# Substitutions in a nanobody directed at ComK

The target is the competence protein ComK from Staphylococcus.

Target sequence: MKVAKRLLHINKLVPIYVNQQTILFPIRPQRSPIQCYINAKHIVAMHAINNHIIIVFEQQIQLIIDAPYTLIYNKWKESLLLSHLIPLNYAID

Starting nanobody, numbered sequentially along the chain: QVQLQESGGGLVQAGGSLRLSCAASGTSFPIFYMGWYRQAPGKERELVASILLDGSTNYADSVKGRFTISRDNAKNTVYLQMNSLKPEDTAVYYCAVQLLGKGYISLDKKYWGQGTQVTVSS

All structures and binding effects are computed rather than measured, and could be mistaken.

## Phe32Tyr/Gly103Arg

According to the prediction, Phe32Tyr/Gly103Arg binds far worse than the starting design, which remains the incumbent. Binder Phe32, in CDR1, originally rests against target Ile16, Leu24 and Tyr37, while Gly103, in CDR3, hydrogen-bonds through its backbone to target Asn39 and His42. The variant cannot be placed reliably. Either the added hydroxyl or the new charge may be unwelcome in these surroundings.

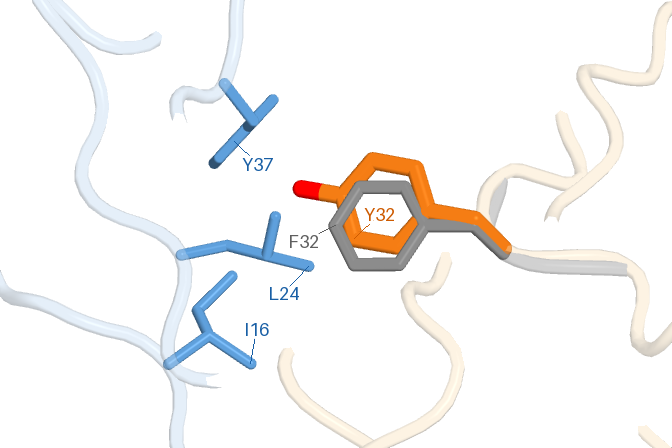
Phe32Tyr near target Ile16, Leu24 and Tyr37, with the variant laid onto the earlier pose (old side chain gray, new orange, target residues blue). Here and below, any dashes link polar atoms that lie close in one sampled model; the discussion ignores those that don't recur across predictions.

## Leu52Arg

Benchmarked against the incumbent, Leu52Arg ranks far lower for predicted binding. In CDR2, Leu52 lies against target Ile16 and Tyr37, and with arginine no dependable pose emerges. A long, charged side chain probably suits this hydrophobic contact poorly.

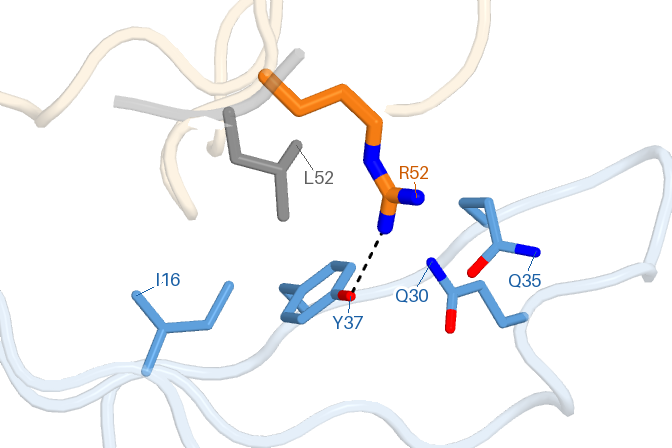
Leu52Arg with target Ile16, Gln30, Gln35 and Tyr37.

## Phe29Asp/Phe32Tyr/Ser56Thr

The Phe29Asp/Phe32Tyr/Ser56Thr design is dropped, with much weaker predicted binding. In the incumbent, Phe29 has no steady target contact, Phe32 meets target Ile16, Leu24 and Tyr37, and Ser56 touches target Lys2. The variant's placement is uncertain. Its shared Phe32Tyr substitution with the first design casts suspicion on the hydroxyl, although that change is not isolated.

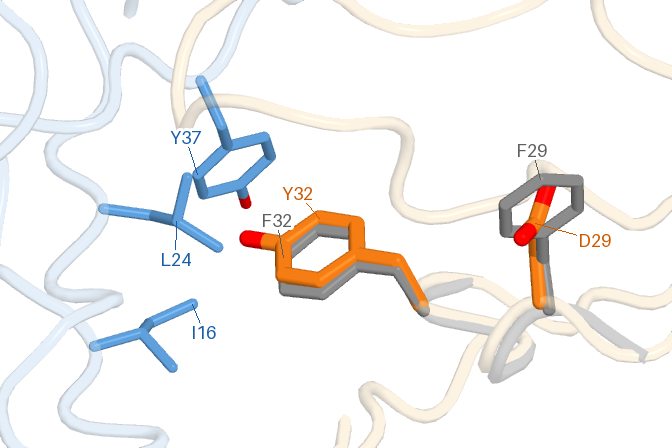
Phe32Tyr and Phe29Asp, laid onto the earlier pose, with target Ile16, Leu24 and Tyr37.

## Gly103Phe

Gly103Phe is likely beneficial for binding, and becomes the incumbent. Position 103 keeps its backbone hydrogen bond to target Asn39, while the new ring contacts target His42, Phe57, Glu58 and Ile61. Covering this largely hydrophobic patch, which glycine has no side chain to reach, plausibly explains the gain.

Binder Lys102 also gives up its hydrogen bond to target Gln59 for contacts with Asn39 and His42, and binder Asp61 forms a salt bridge with target Arg31. Binder Leu100 and Tyr104 lose touch with target Thr22 and Cys36, respectively.

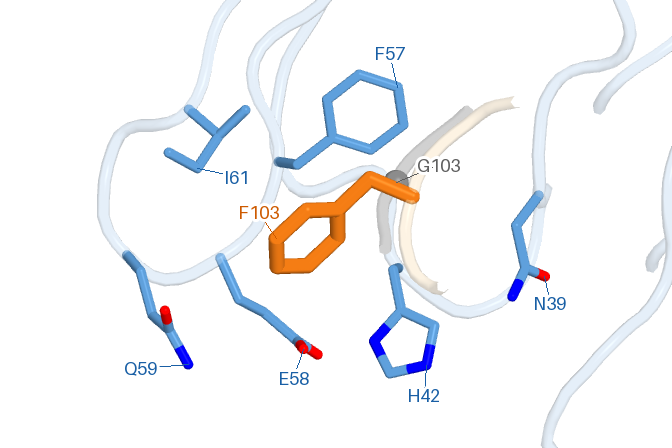
Gly103Phe with target Asn39, His42, Phe57, Glu58 and Ile61.

## Asn58Tyr/Tyr59Asp/Ile105Thr

For Asn58Tyr/Tyr59Asp/Ile105Thr, binding probably deteriorates sharply, so the incumbent stands. Tyr58 extends the contact with target Gln30 to Arg31, but Asp59 loses the backbone hydrogen bond that Tyr59 makes to Arg31. Thr105 keeps the backbone pairing with target Tyr37 and adds a hydrogen bond there, while surrendering isoleucine's contact with target Leu24.

The salt bridge from binder Asp61 and the contact between binder Leu53 and target Val18 also disappear. The new contacts apparently cannot offset these losses, though no single substitution can be blamed.

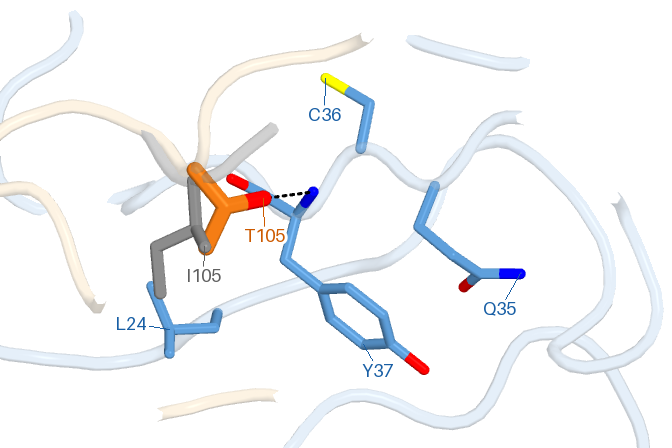
Ile105Thr with target Leu24, Gln35, Cys36 and Tyr37.

## Leu53Ile/Lys102His

If Leu53Ile/Lys102His is introduced, binding is expected to improve, and this design becomes the incumbent. Ile53 preserves leucine's contact with target Val18. Where Lys102 reaches target Asn39 and His42, His102 pairs with the Asn39 backbone, hydrogen-bonds to His42 and Gln59, and lays its ring against His42, Phe57 and Ile61.

The pose shifts, and CDR3 appears to slide by one residue along the target strand. His102 takes over the former site of Phe103, which now reaches target Ile38 and Leu63, and binder Tyr104 pairs with target Tyr37. Binder Leu100 gains target Leu24, while binder Leu52, Asn58 and Asp61 lose their respective contacts with target Tyr37, Gln30 and Arg31. The contacts point toward histidine as the cause, but the substitutions are made together.

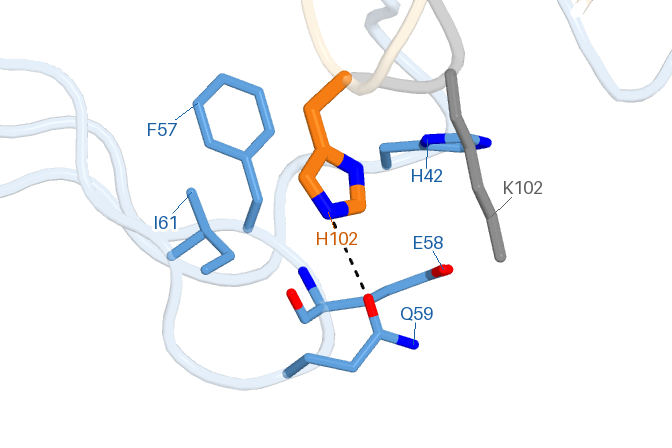
Lys102His with target His42, Phe57, Glu58, Gln59 and Ile61.

## Ile105Phe/Leu107Arg

The prediction has Ile105Phe/Leu107Arg binding about as well as the incumbent, which is retained. Ile105 only grazes target Gln35 and Cys36, whereas Phe105 rests on target Ile34. Arg107 contacts Ile34 just as leucine does, presumably through the nonpolar part of its side chain. This end of CDR3 seems to accommodate both changes without profit.

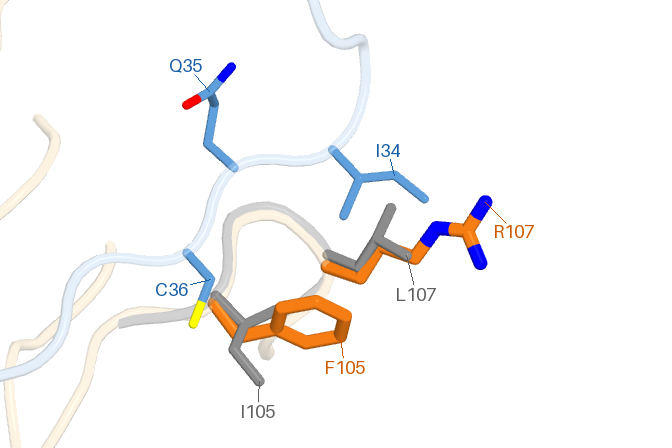
Ile105Phe and Leu107Arg with target Ile34, Gln35 and Cys36.

## Tyr104His

Against the incumbent, Tyr104His ranks much lower for computed binding. Tyr104 both pairs with the backbone of target Tyr37 and leans against that residue. His104 does neither, turning up beside target Phe57 and Leu63 instead. The smaller, more polar ring may fail to hold CDR3 in its alignment with the target strand.

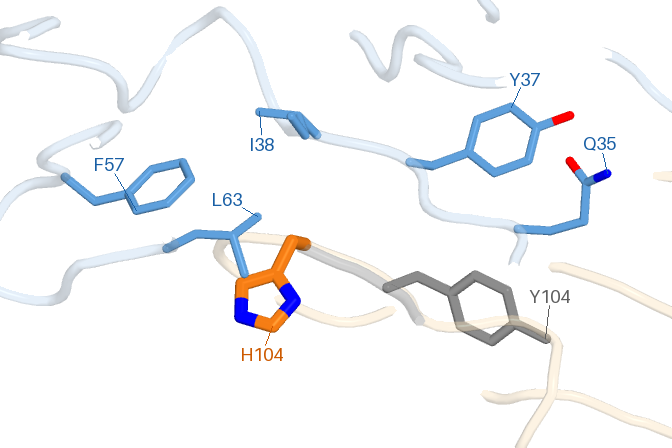
Tyr104His with target Tyr37, Ile38, Phe57 and Leu63.

## Ser106Asn

Ser106Asn brings no appreciable gain or loss in predicted binding and is set aside. Ser106 already contacts target Gln35 and bonds to its backbone through both main chain and side chain. Asparagine keeps these interactions, adds a hydrogen bond to the backbone of target Pro33 and touches Ile34. The contacts do not explain why these additions yield no benefit.

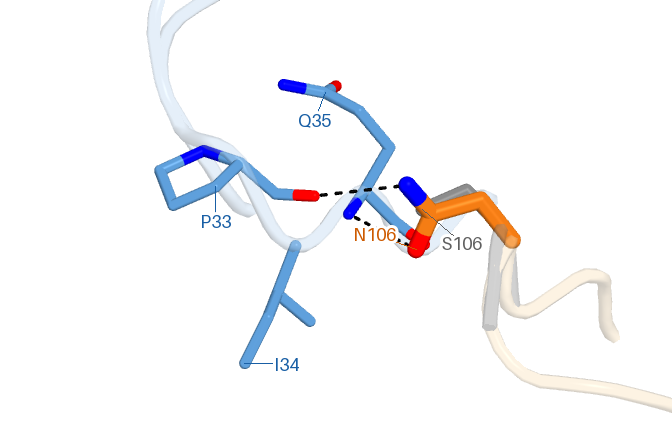
Ser106Asn with target Pro33, Ile34 and Gln35.

## Leu100Val/Gly101Arg/Ser106Asn

Relative to the incumbent, Leu100Val/Gly101Arg/Ser106Asn is likely beneficial for binding, and all three substitutions are carried forward. Val100 keeps the contact with target Leu24, and Asn106 again reaches target Pro33, Ile34 and Gln35. Gly101 merely brushes target His42, whereas Arg101 hydrogen-bonds to target Asn39 and His42 through its backbone and to Gln59 through its side chain.

Since Ser106Asn alone is neutral, the gain probably involves position 100 or 101. Arginine's new polar contacts are a plausible, though not isolated, source.

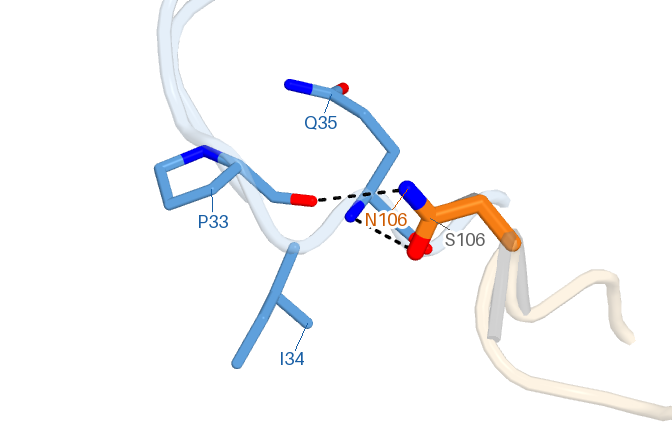
Ser106Asn with target Pro33, Ile34 and Gln35.

## His102Ser

With His102Ser, binding probably deteriorates greatly, leaving the incumbent in place. Serine retains a backbone hydrogen bond to target Asn39 but loses histidine's contacts with target His42, Phe57 and Ile61. The pose shifts: binder Phe103 leaves target Ile38 and returns to Asn39 and His42, Val100 loses target Leu24, and Arg101 loses its bond to His42. The histidine ring thus appears to hold the loop in its newer alignment.

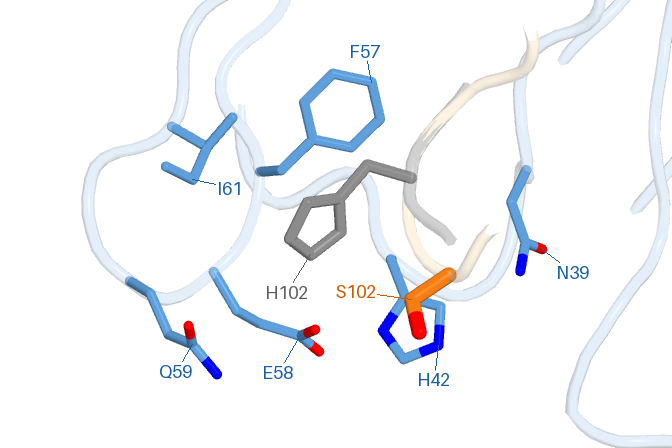
His102Ser with target Asn39, His42, Phe57 and Ile61.

## Asp54Pro/His102Met

Introducing Asp54Pro/His102Met is expected to weaken binding severely, and the design is not kept. Asp54, in CDR2, contacts target Met1 and Ile16, while His102 both bonds to and rests against target His42. No trustworthy pose is obtained. Methionine cannot reproduce histidine's side-chain hydrogen bonding, and proline may distort CDR2; either could be responsible.

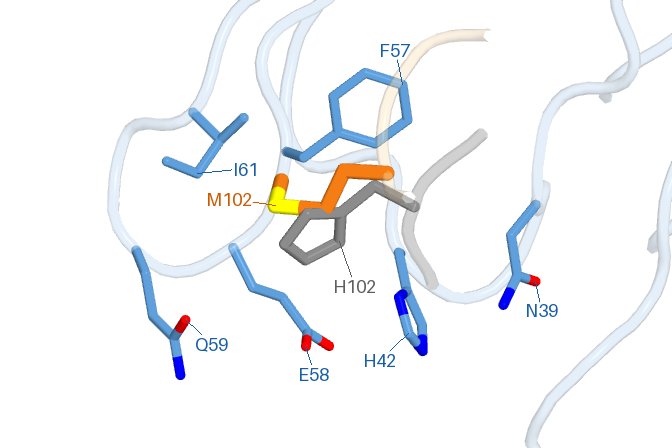
His102Met, laid onto the earlier pose, with target Asn39, His42, Phe57 and Ile61.

## Arg101Pro/Phe103Gly

According to the prediction, Arg101Pro/Phe103Gly binds far worse than the incumbent. Arg101 supplies hydrogen bonds to target Asn39, His42 and Gln59, and Phe103 covers target Ile38, Phe57 and Leu63. The variant has no well-defined position on the target. Proline lacks both a backbone NH and a polar side chain, and glycine removes the ring, so polar and hydrophobic anchoring probably suffer together.

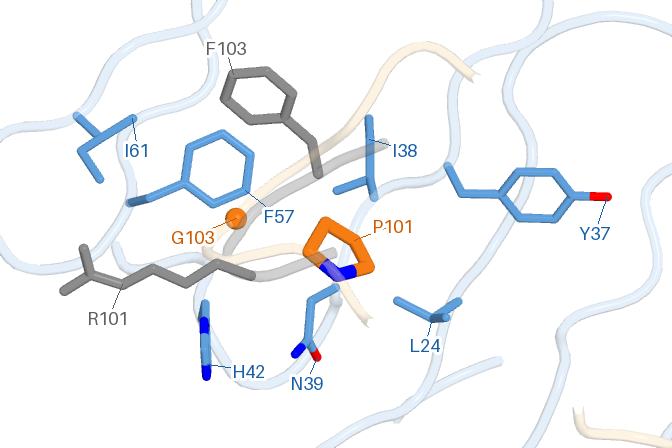
Phe103Gly and Arg101Pro with target Ile38, Asn39, His42 and Phe57.

## Ile53Asp/Tyr104Phe/Ile105Leu

Benchmarked against the incumbent, Ile53Asp/Tyr104Phe/Ile105Leu falls far behind in predicted binding. The original residues contact target Ile16 and Val18 (Ile53), Tyr37 (Tyr104) and Cys36 (Ile105), and the variant's pose is unresolved. Placing a carboxylate against aliphatic side chains is the most obvious liability, but the two conservative substitutions cannot be cleared.

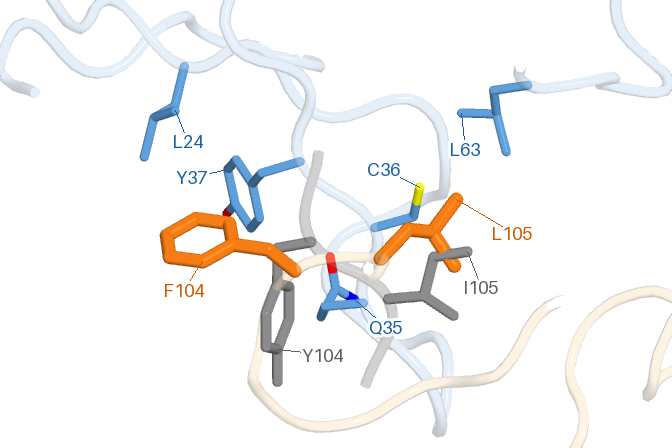
Tyr104Phe and Ile105Leu with target Leu24, Cys36, Tyr37 and Leu63.

## Phe103Leu/Tyr104Thr/Asn106Ser

The Phe103Leu/Tyr104Thr/Asn106Ser design is dropped, as its modelled binding is much weaker and its placement unreliable. It replaces the ring that covers target Ile38, Phe57 and Leu63, and the ring beside target Tyr37, with smaller side chains. Serine at binder position 106, next to target Gln35, performs as well as asparagine in an earlier design, so the lost aromatics are the likelier cause.

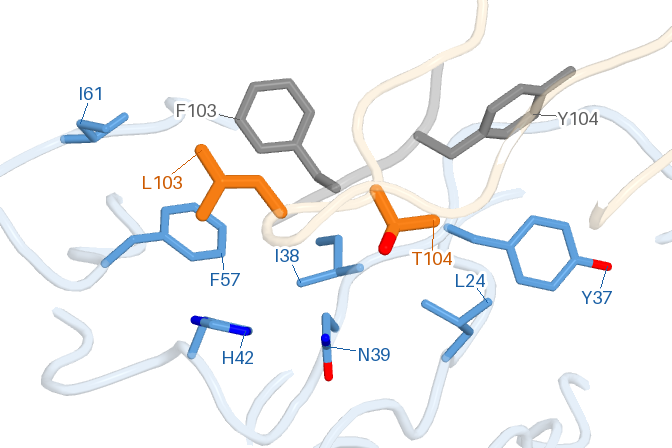
Phe103Leu and Tyr104Thr with target Tyr37, Ile38, Phe57 and Ile61.

## His102Ser/Phe103Gly/Asn106Arg

His102Ser/Phe103Gly/Asn106Arg is likely very detrimental to binding, and the incumbent stands. Ser102 only skims target His42 and Ile61, Gly103 takes over the backbone pairing with target Asn39, and Arg106 trades asparagine's hydrogen bonds for a faint touch on target Gln35.

In the shifted pose, binder Tyr104 abandons its pairing with target Tyr37 and fills the vacated site at Ile38, Phe57 and Leu63, much as in the starting design. His102Ser alone incurs a large predicted loss, so the cost of the other substitutions is unclear.

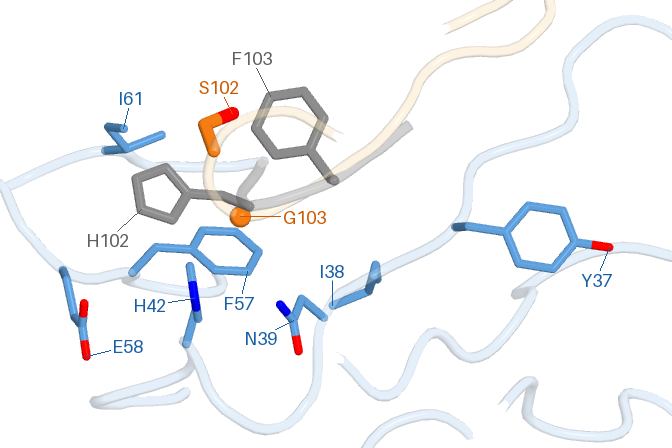
His102Ser and Phe103Gly with target Ile38, Asn39, His42, Phe57 and Ile61.

## Ile105Leu/Leu107Ile

For Ile105Leu/Leu107Ile, binding probably deteriorates steeply, and the design is discarded. In the incumbent, Ile105 touches target Cys36 and Leu107 touches target Ile34; the variant yields no credible pose. These contacts do not explain why exchanging isomers costs so much when phenylalanine and arginine are tolerated at the same positions in an earlier design.

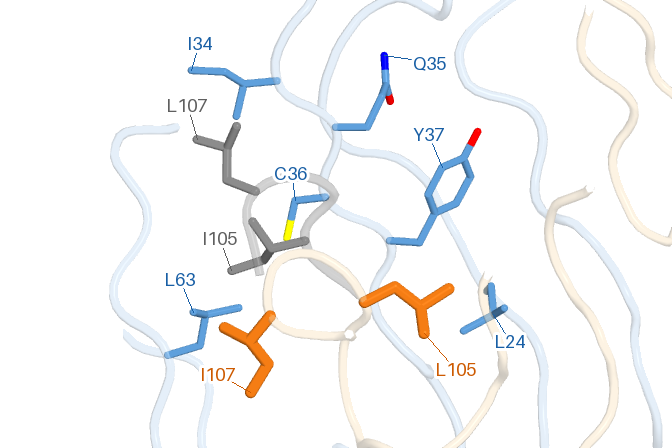
Ile105Leu and Leu107Ile with target Ile34, Gln35 and Cys36.

## Asp54Leu/His102Asn

If Asp54Leu/His102Asn is introduced, binding is predicted to weaken greatly, so the incumbent is kept. Leu54 retains target Ile16 but loses Met1. Asn102 keeps only a backbone hydrogen bond to target Asn39, and binder Phe103 slips from target Ile38 back to Asn39, His42 and Glu58. The resemblance to His102Ser suggests that a polar side chain without the ring is insufficient, although Leu54 may contribute.

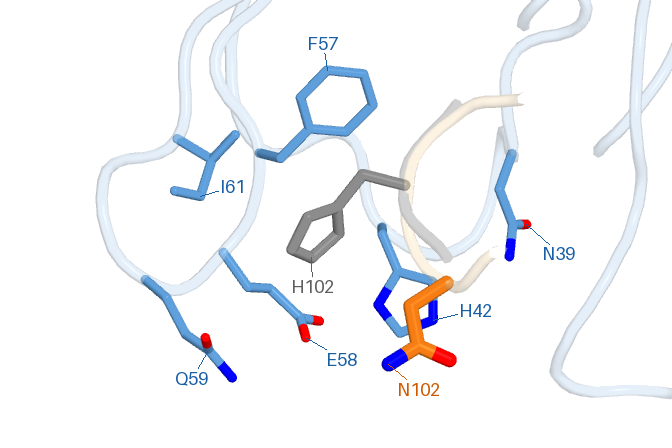
His102Asn with target Asn39, His42, Phe57 and Ile61.

## His102Tyr/Phe103Ile/Tyr104Trp

The prediction has His102Tyr/Phe103Ile/Tyr104Trp binding far worse than the incumbent. Tyr102 bonds to target Asn39 through its backbone but makes none of histidine's ring contacts. Ile103 pairs with Asn39 and touches target Phe57 and Ile61, while Trp104 leaves target Tyr37 for Ile38, Phe57, Ile61 and Leu63. Binder Arg101 loses its bond to target His42. The loop appears to revert to its earlier alignment despite the added aromatic bulk, and the incumbent is retained.

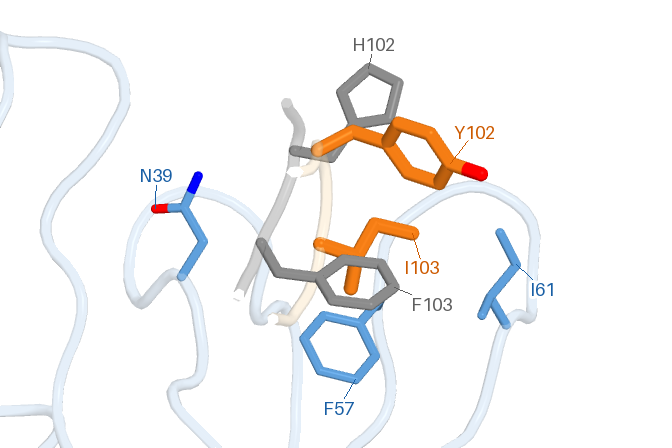
His102Tyr and Phe103Ile with target Asn39, Phe57 and Ile61, with the old binder laid onto the new pose.

## Final design

The best design carries Leu53Ile/Leu100Val/Gly101Arg/Lys102His/Gly103Phe/Ser106Asn. Its predicted binding is far better than that of the starting nanobody, and its interface is modelled with confidence.

Final sequence: QVQLQESGGGLVQAGGSLRLSCAASGTSFPIFYMGWYRQAPGKERELVASILIDGSTNYADSVKGRFTISRDNAKNTVYLQMNSLKPEDTAVYYCAVQLVRHFYINLDKKYWGQGTQVTVSS

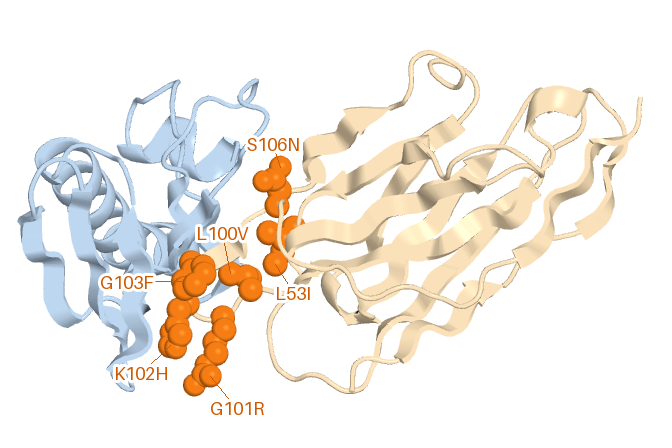
The final complex, with the target pale blue, the binder pale orange and side chains that differ from the start as orange spheres.

## What the predictions favor

The predictions favor a CDR3 that runs along target Gln35 to Asn39, held by backbone hydrogen bonds from binder positions 102, 104 and 106. Three consecutive rings appear to set this alignment: His102 against target His42, Phe57 and Ile61; Phe103 over target Ile38, Phe57 and Leu63; and Tyr104 beside target Tyr37. Arginine at binder position 101 adds polar contacts with target Asn39, His42 and Gln59, and position 106 accepts serine or asparagine.

A second, hydrophobic surface comprising target Ile16, Val18, Leu24 and Tyr37 is met by binder Phe32, Ile53 and Val100, which are best kept nonpolar.

The clearest substitutions to avoid are arginine at binder position 52, serine at 102 and histidine at 104, each predicted to be very costly alone. Evidence from combined substitutions also argues, less firmly, against tyrosine at 32, aspartate at 53, proline at 101, other replacements of the three rings, and assuming that leucine and isoleucine are interchangeable at 105 and 107.